# Mutating a nanobody against a Ligilactobacillus murinus transcriptional regulator

We started with a nanobody of 122 residues, its three CDR loops resting against a transcriptional regulator from Ligilactobacillus murinus.

The target: MSNERDPLFMICPFTTTSRVVSGKWAVLVLFFLKDGPKRFGQLKKLLPDIAETTLTKQLRQLEKDKLIKRQVYPEVPPRVEYYLSPQGEAFKKVLDSIEEWGTNYIKYLQQTDN

The starting nanobody: QVQLVESGGGSAQPGGSLRLSCAVSGSIFLINSMGWFRQAPGKQRELVARIRPLADKINYADSVKGRFTISRDNGWNTVYLQSNSLKPEDSAVYYCNVEAVPRKKLENEDYWGQGTQVTVSS

Here is the predicted structure of the unmutated complex.
């Protein structure tokens, strides 16, 4: 195995979830897919400072983890869209909880700097 | 609905200073850029200074480097431009610009203030 494995992956729910949504971009990409399918260019426009190679890697990993799906439409040129899988749709509740807690936490942090 | 309210413009003598402020309101999910542009009569609007939070970058036009400083509050509700060592060439209408994704509509959009006049005379 060329890559390290988390020994608690598929055993501990917190560790399993953390690995799946790790990094700066995973949660943001999932959030932007809440409203429906998007093409690579649409995601890049929402997150203009993400490098294209980073977005590609992020999408590939989310697809590998079965949180999103990739659909190719046979147009000229082909249109490729990304959308939430059934497990990604179920993750919306987690996103809502993160947003609620995070919003209050941000307010707390902003008040302590005054 | 994102709203930008600019303040701090006006007149200054050469070598003087002005501090521009831009208050940002509305339900914003993500800020991709905050900054200032300016436009003098008969010229194109040009970038003055910009913060890109996710890139962790600040950019300045060459003409203002070392003289102007962009900053913001911790909450990203206000962006500031401290404009020191002002020159007559800095006279322009200064526009606050925010590139952001509003919470209600997940599209990255540009928002502009109405502009504030900066006039530098001797």
């Amino acid at each position: 195995m060329s890559n390290e494995r988390d020994p608690l992956f598929m055993i501990c729910p917190f560790t399993t979830t953390s690995r799946v949504v790790s990094g700066k971009w995973a949660v943001l990409v999932l959030f932007f897919l809440k409203d429906g399918p998007k093409r690579f260019g649409q995601l890049k426009k929402l997150l203009p400072d993400i490098a294209e190679t980073t977005l590609t890697k992020q999408l590939r990993q989310l697809e590998k983890d079965k949180l999103i799906k990739r659909q190719v439409y046979p147009e000229v040129p082909p249109r490729v869209e990304y959308y939430l899988s059934p497990q990604g749709e179920a993750f919306k509740k987690v996103l809502d909880s993160i947003e609620e807690w995070g919003t209050n936490y941000i307010k707390y942090l902003q008040q302590t700097d005054n | 609905q994102v709203q930008l309210v600019e303040s701090g413009g006006g007149s200054a003598q050469p070598g003087g200073s002005l501090r521009l402020s831009c208050a940002v309101s509305g339900s914003i999910f993500l800020i991709n850029s905050m900054g200032w542009f300016r436009q003098a009569p008969g010229k194109q609007r040009e970038l003055v200074a910009r913060i890109r939070p996710l890139a962790d970058k600040i950019n300045y036009a060459d003409s203002v480097k070392g003289r102007f400083t962009i900053s913001r509050d911790n909450g990203w509700n206000t962006v500031y431009l401290q404009s020191n060592s002002l020159k007559p060439e800095d006279s322009a209408v200064y526009y606050c610009n925010v590139e952001a994704v509003p919470r209600k509509k997940l599209e990255n959009e540009d928002y502009w203030g109405q502009g504030t006049q900066v006039t530098v005379s001797s």

Every structure and outcome here was computed, so changes in binding are predictions and not measurements. Residues are numbered sequentially along each chain, not by an antibody scheme.

The nanobody's Phe29, Leu30, Val101 and Leu106 covered a hydrophobic patch made of the target's Leu28, Phe31, Phe32 and Leu46. Its Asn32 and Asn108 hydrogen-bonded to the target's backbone at Leu46 and Lys45, while Leu54 lay against Trp25 and made a backbone hydrogen bond to Lys24. Salt bridges joined its Arg52 to the target's Asp49, and its Arg103 to the target's Glu99.

## E99I

The first step, E99I in CDR3, made predicted binding much weaker. The nanobody's own Glu99 had only grazed the target's Pro48, and with isoleucine there, the complex could not be modelled reliably. So slight a contact does not explain the loss; perhaps the glutamate supported the loop's shape.

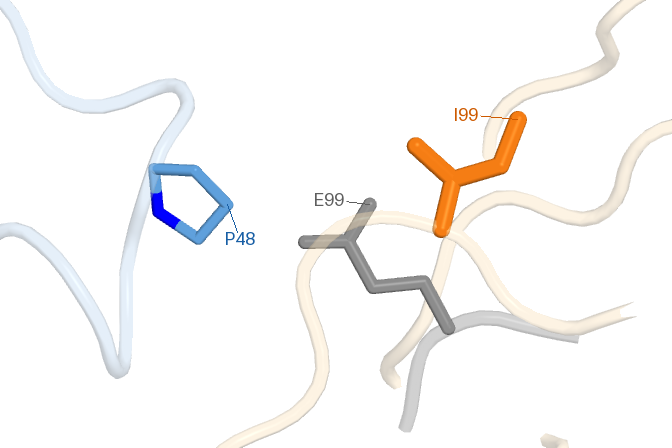
E99I laid onto the earlier pose near the target's Pro48, with the old side chain gray, the new one orange and target residues blue. Throughout, dashed lines are the polar contacts of just the one model drawn; the text counts only contacts that most of the models share.

## P53V, E99F and R103P

With P53V, E99F and R103P together, the design ranked lower, and its placement became uncertain. Pro53 in CDR2 had no steady target contact and the nanobody's Glu99 hardly any, but Arg103 had paired with the target's Glu99. Proline cannot make that salt bridge, though any of the three mutations could have contributed.

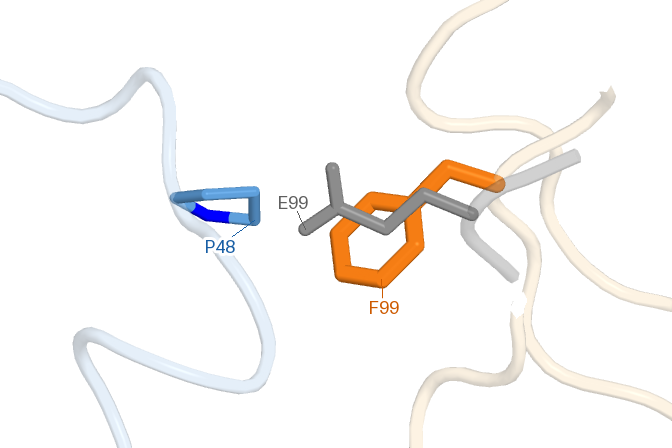
E99F beside the target's Pro48.

## V101T and R103T

Predicted affinity fell sharply with V101T and R103T in CDR3. Val101 had rested on the target's Phe32 and Leu46, and threonine brought a hydroxyl to that greasy spot, while Arg103 gave up its charge. No dependable pose emerged, and we cannot divide the blame.

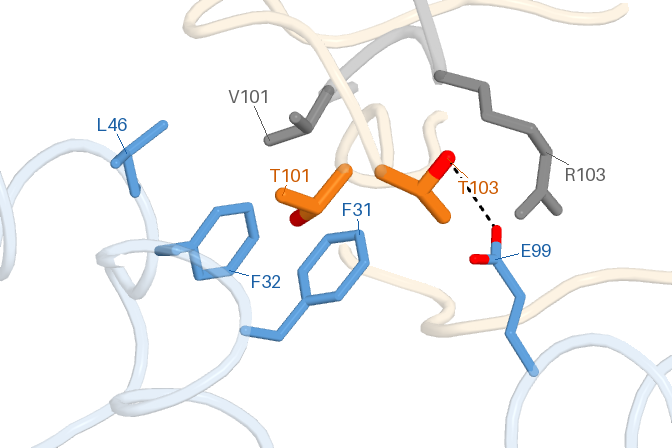
V101T and R103T with the target's Phe31, Phe32, Leu46 and Glu99.

## F29W

F29W in CDR1 left predicted binding about the same, and we stayed with the starting design. The larger ring kept the target's Phe31 and Phe32 but lost Leu28. Meanwhile the nanobody's Arg103 settled against Phe31 and came near the like charge of Lys34. Gains and losses may have cancelled.

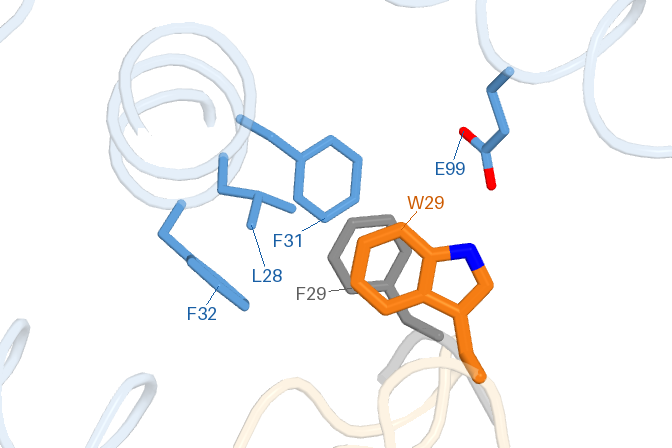
F29W among the target's Leu28, Phe31, Phe32 and Glu99.

## L30K

The design carrying L30K ranked far lower. Leu30 in CDR1 had leaned on the target's Phe32, and the lysine variant found no convincing position. Burying a charge against a hydrophobic patch is costly, which is a likely reason.

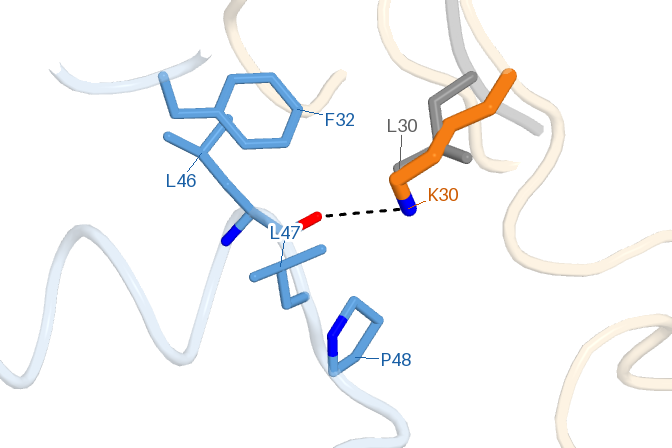
L30K near the target's Phe32, Leu46, Leu47 and Pro48.

## A55I

A55I in CDR2 raised predicted affinity and became the running best. Alanine had touched the target's Asp49, and so did isoleucine. With no new partner to explain the gain, we can only suggest that the larger side chain filled the space more snugly.

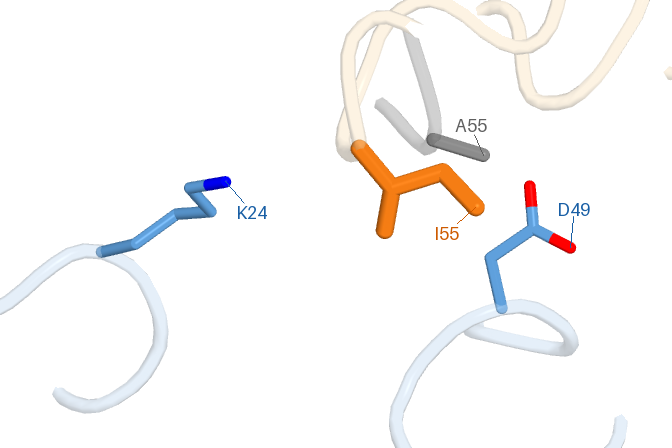
A55I with the target's Lys24 and Asp49.

## F29Y and L30F

Combining F29Y and L30F weakened predicted binding. Tyr29 kept the target's Phe31 and reached its Glu99, but let go of Leu28 and Phe32. Phe30 held Phe32 and added Leu47. The tyrosine's hydroxyl may have drawn it away from the patch, or the bulkier Phe30 may have crowded it.

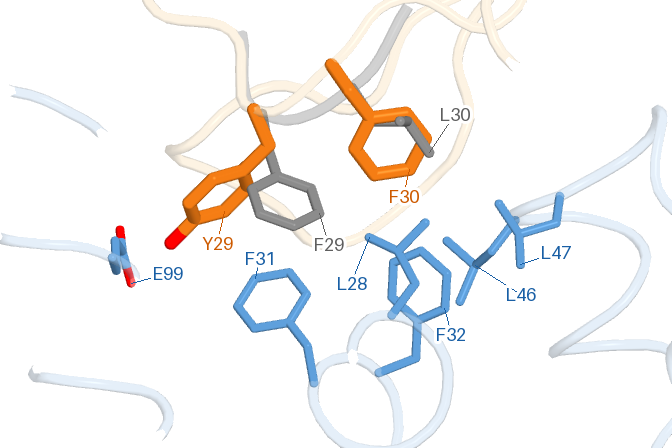
F29Y and L30F against the target's Leu28, Phe31, Phe32, Leu46, Leu47 and Glu99.

## L30T, E99Q and V101A

L30T, E99Q and V101A gave a much lower predicted affinity, with no trustworthy arrangement of the complex. Leu30 and Val101 had both touched the target's Phe32, so shrinking them plausibly uncovered that ring. The nanobody's Glu99, at the fringe of Pro48, lost its charge too, which clouds the interpretation.

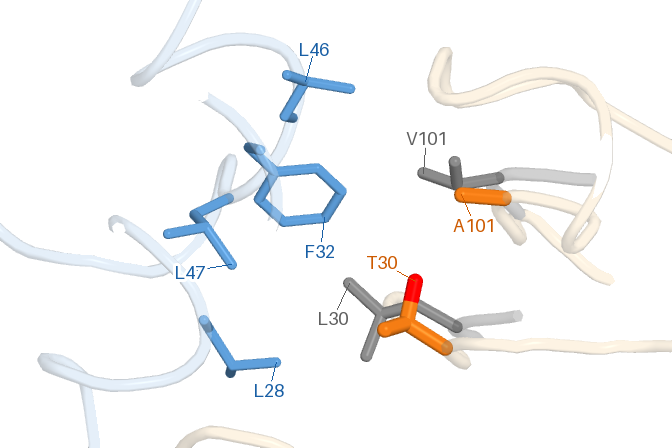
L30T and V101A near the target's Leu28, Phe32, Leu46 and Leu47.

## F29W, S33R and K105R

Predicted binding grew stronger with F29W, S33R and K105R, and all three entered the running best. Ser33 in CDR1 had made no steady contact, whereas arginine lay along the target's Pro48 and Asp49 and formed a salt bridge with the latter. Trp29 gave up Leu28, kept Phe31 and Phe32, and hydrogen-bonded to the target's Glu99. The nanobody's Arg103 gained packing on Phe31 and Glu99, though close to Lys34, and position 105 stayed out of steady contact.

Since F29W alone had changed little, the new salt bridge is a tempting explanation, but S33R was never tried by itself.

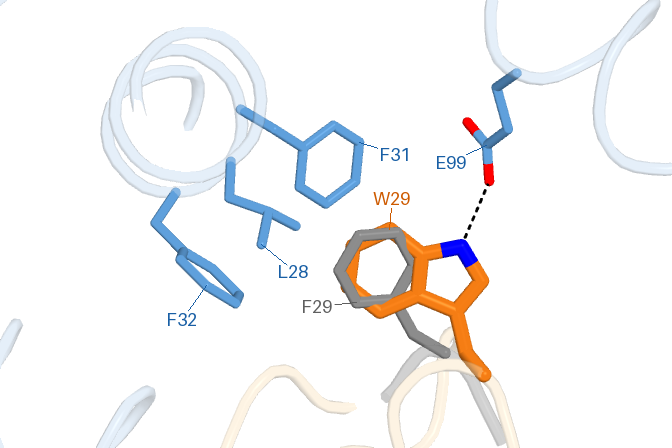
F29W with the target's Leu28, Phe31, Phe32 and Glu99.

## L54I and E107D

The pair L54I and E107D ranked far below the running best. Ile54 preserved leucine's contacts with the target's Lys24 and Trp25, and Asp107 even formed a salt bridge to Lys45, where glutamate had merely brushed Leu46. Elsewhere, however, the nanobody's Arg33 left Pro48 and its Arg103 left Phe31. Those shifts may have mattered, but the contacts do not clearly account for so large a drop.

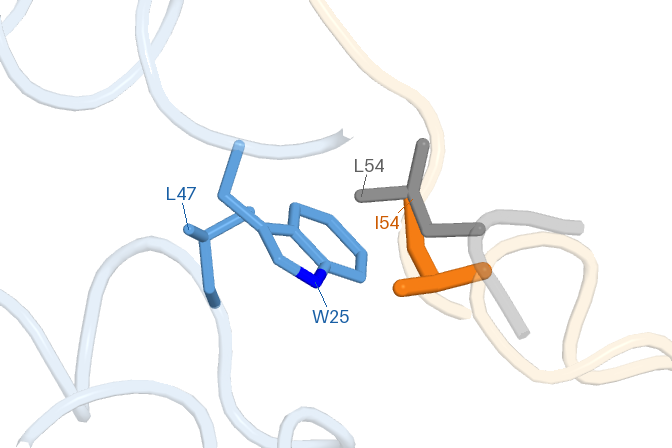
L54I beside the target's Trp25 and Leu47.

## R52K

Predicted affinity was lower after R52K in CDR2. Like arginine, lysine lay against the target's Asp49 and formed a salt bridge with it. The contacts therefore offer no explanation, although arginine's broad, flat guanidinium group may grip a carboxylate better.

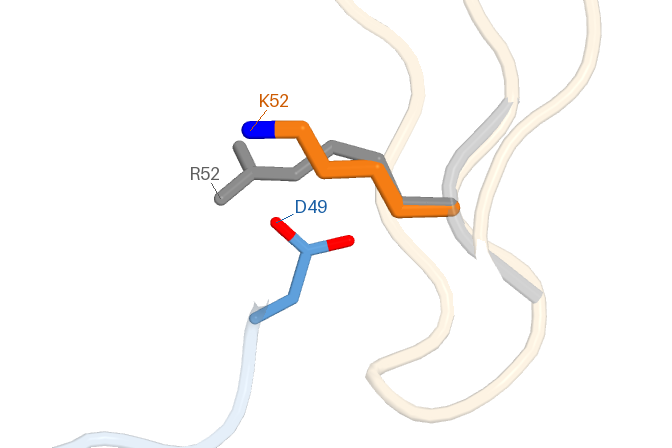
R52K facing the target's Asp49.

## R33Q, R103T and L106F

R33Q, R103T and L106F made predicted binding far weaker and left the pose unresolved. The two arginines had bridged to the target's Asp49 and Glu99, and neutral side chains could not replace those charges. Leu106, which had sat on Phe31 and Phe32, also became bulkier, so the cause may be shared.

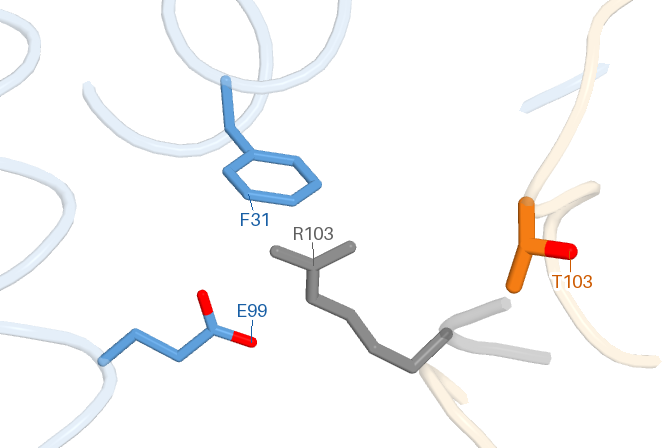
R103T laid onto the earlier pose, with the target's Phe31 and Glu99.

## N108T

N108T in CDR3 dropped the design far down the ranking. Threonine retained asparagine's hydrogen bond to the backbone of the target's Lys45, but other contacts moved. The nanobody's Trp29 lost Phe32 and leaned on the target's Glu99, Arg103 lost Phe31, and Val101 regained Phe32. Possibly the shorter, branched side chain kept its bond only by shifting the loops.

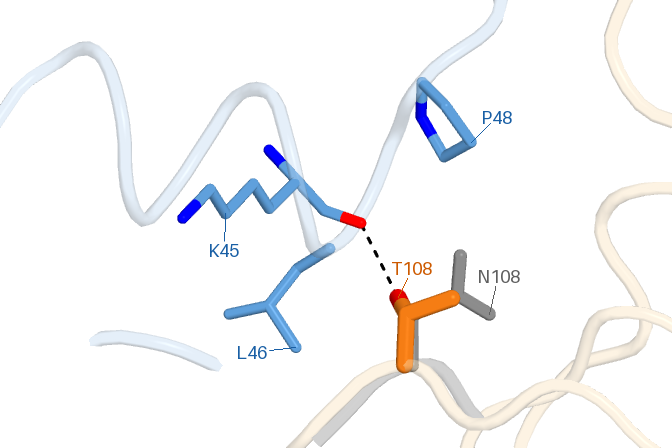
N108T near the target's Lys45, Leu46 and Pro48.

## N32M and N108S

A steep fall in predicted affinity followed N32M and N108S, and the binding position was in doubt. Both asparagines had hydrogen-bonded to the target's backbone, at Leu46 and Lys45, and Asn32 had also touched Pro48. Methionine has no side-chain donor and serine has less reach, so both anchors may have been compromised.

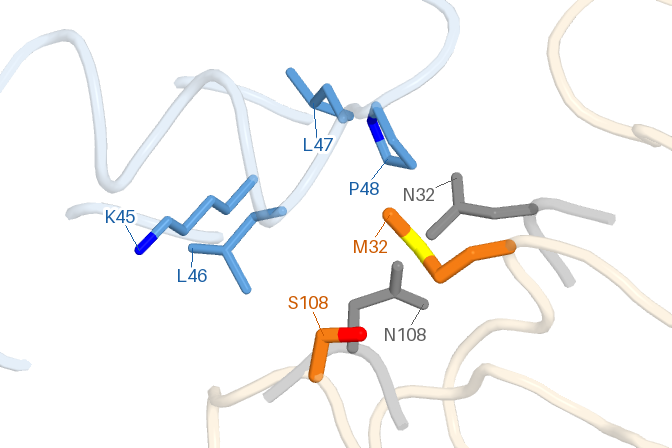
N32M and N108S along the target's Lys45, Leu46, Leu47 and Pro48.

## K104S

With K104S in CDR3, predicted binding was much weaker. Lys104 had no steady contact with the target, yet the serine variant could not be placed with any assurance. The contacts cannot explain this; an effect on loop shape or overall charge is conceivable.

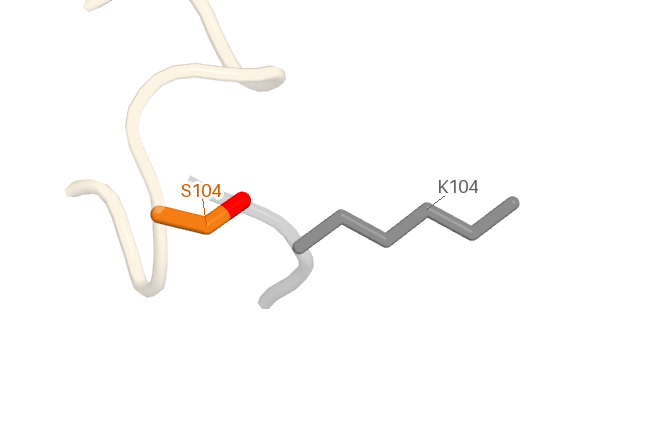
K104S laid onto the earlier pose, with no target residue close enough to draw.

## R33L and L54F

The variant with R33L and L54F ranked far lower and yielded no reliable complex. Leucine could not reproduce Arg33's salt bridge to the target's Asp49, and phenylalanine may have been too large where Leu54 had fitted against Trp25. Either could have been responsible.

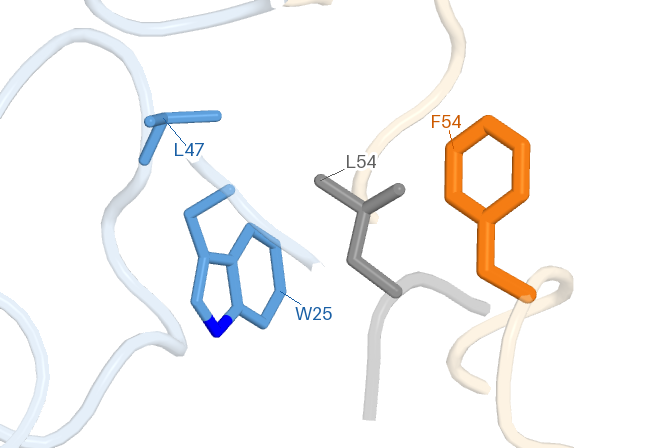
L54F laid onto the earlier pose, by the target's Trp25 and Leu47.

## D56E and P102L

D56E in CDR2 and P102L in CDR3 gave higher predicted affinity, and both joined the running best. Neither position touched the target steadily, before or after. Instead, the nanobody's Val101 gained contact with Phe32 and Asn108 with Leu46, while Leu106 lost Phe32. Removing the proline might have let CDR3 settle differently, but the two mutations were not separated.

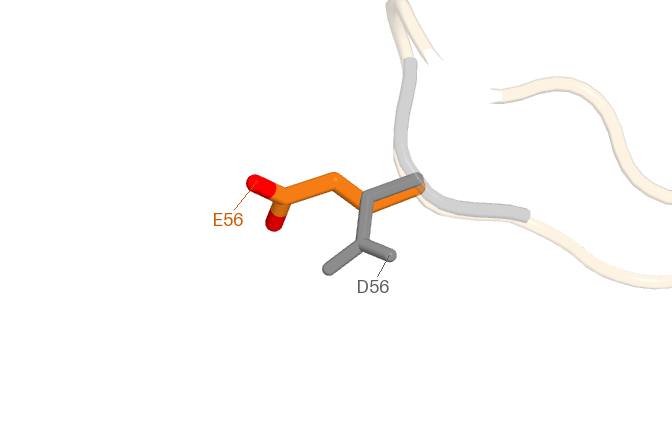
D56E, with no target residue near enough to be drawn.

## The resulting design

That design was the best overall. It carried F29W, S33R, A55I, D56E, P102L and K105R, and ranked far higher than the start.

Its sequence: QVQLVESGGGSAQPGGSLRLSCAVSGSIWLINRMGWFRQAPGKQRELVARIRPLIEKINYADSVKGRFTISRDNGWNTVYLQSNSLKPEDSAVYYCNVEAVLRKRLENEDYWGQGTQVTVSS

In its confidently modelled interface, Trp29 also reached the target's Leu28, Ile55 touched Trp25 as well as Asp49, and the framework's Gly75 made a backbone hydrogen bond to the target's Gln110.

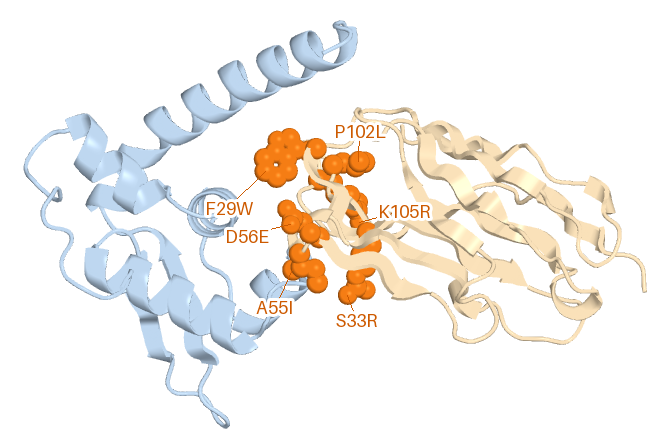
The whole final complex, with the target pale blue, the nanobody pale orange and side chains that differ from the start as orange spheres.

## What this target wants from a binder

The predictions favor hydrophobic cover over the target's Leu28, Phe31 and Phe32, supplied here by tryptophan or phenylalanine at binder position 29, leucines at 30 and 106, and valine at 101. Near the target's Trp25 and Asp49, they favor leucine at 54 and isoleucine over alanine at 55.

Around that cover, they favor arginines at binder positions 33 and 52 for the target's Asp49, and at 103 for its Glu99. Asparagines at 32 and 108 suit the backbone at Leu46 and Lys45. Several of these preferences rest on combined mutations and are correspondingly tentative.

The predictions argue against a charge at binder position 30, smaller or more polar residues over the hydrophobic patch, and removal of those arginines. They also counsel care with substitutions that look harmless: R52K and N108T kept their contacts yet ranked lower, and mutating the nanobody's Glu99 or Lys104 was costly even though they had little or no contact with the target.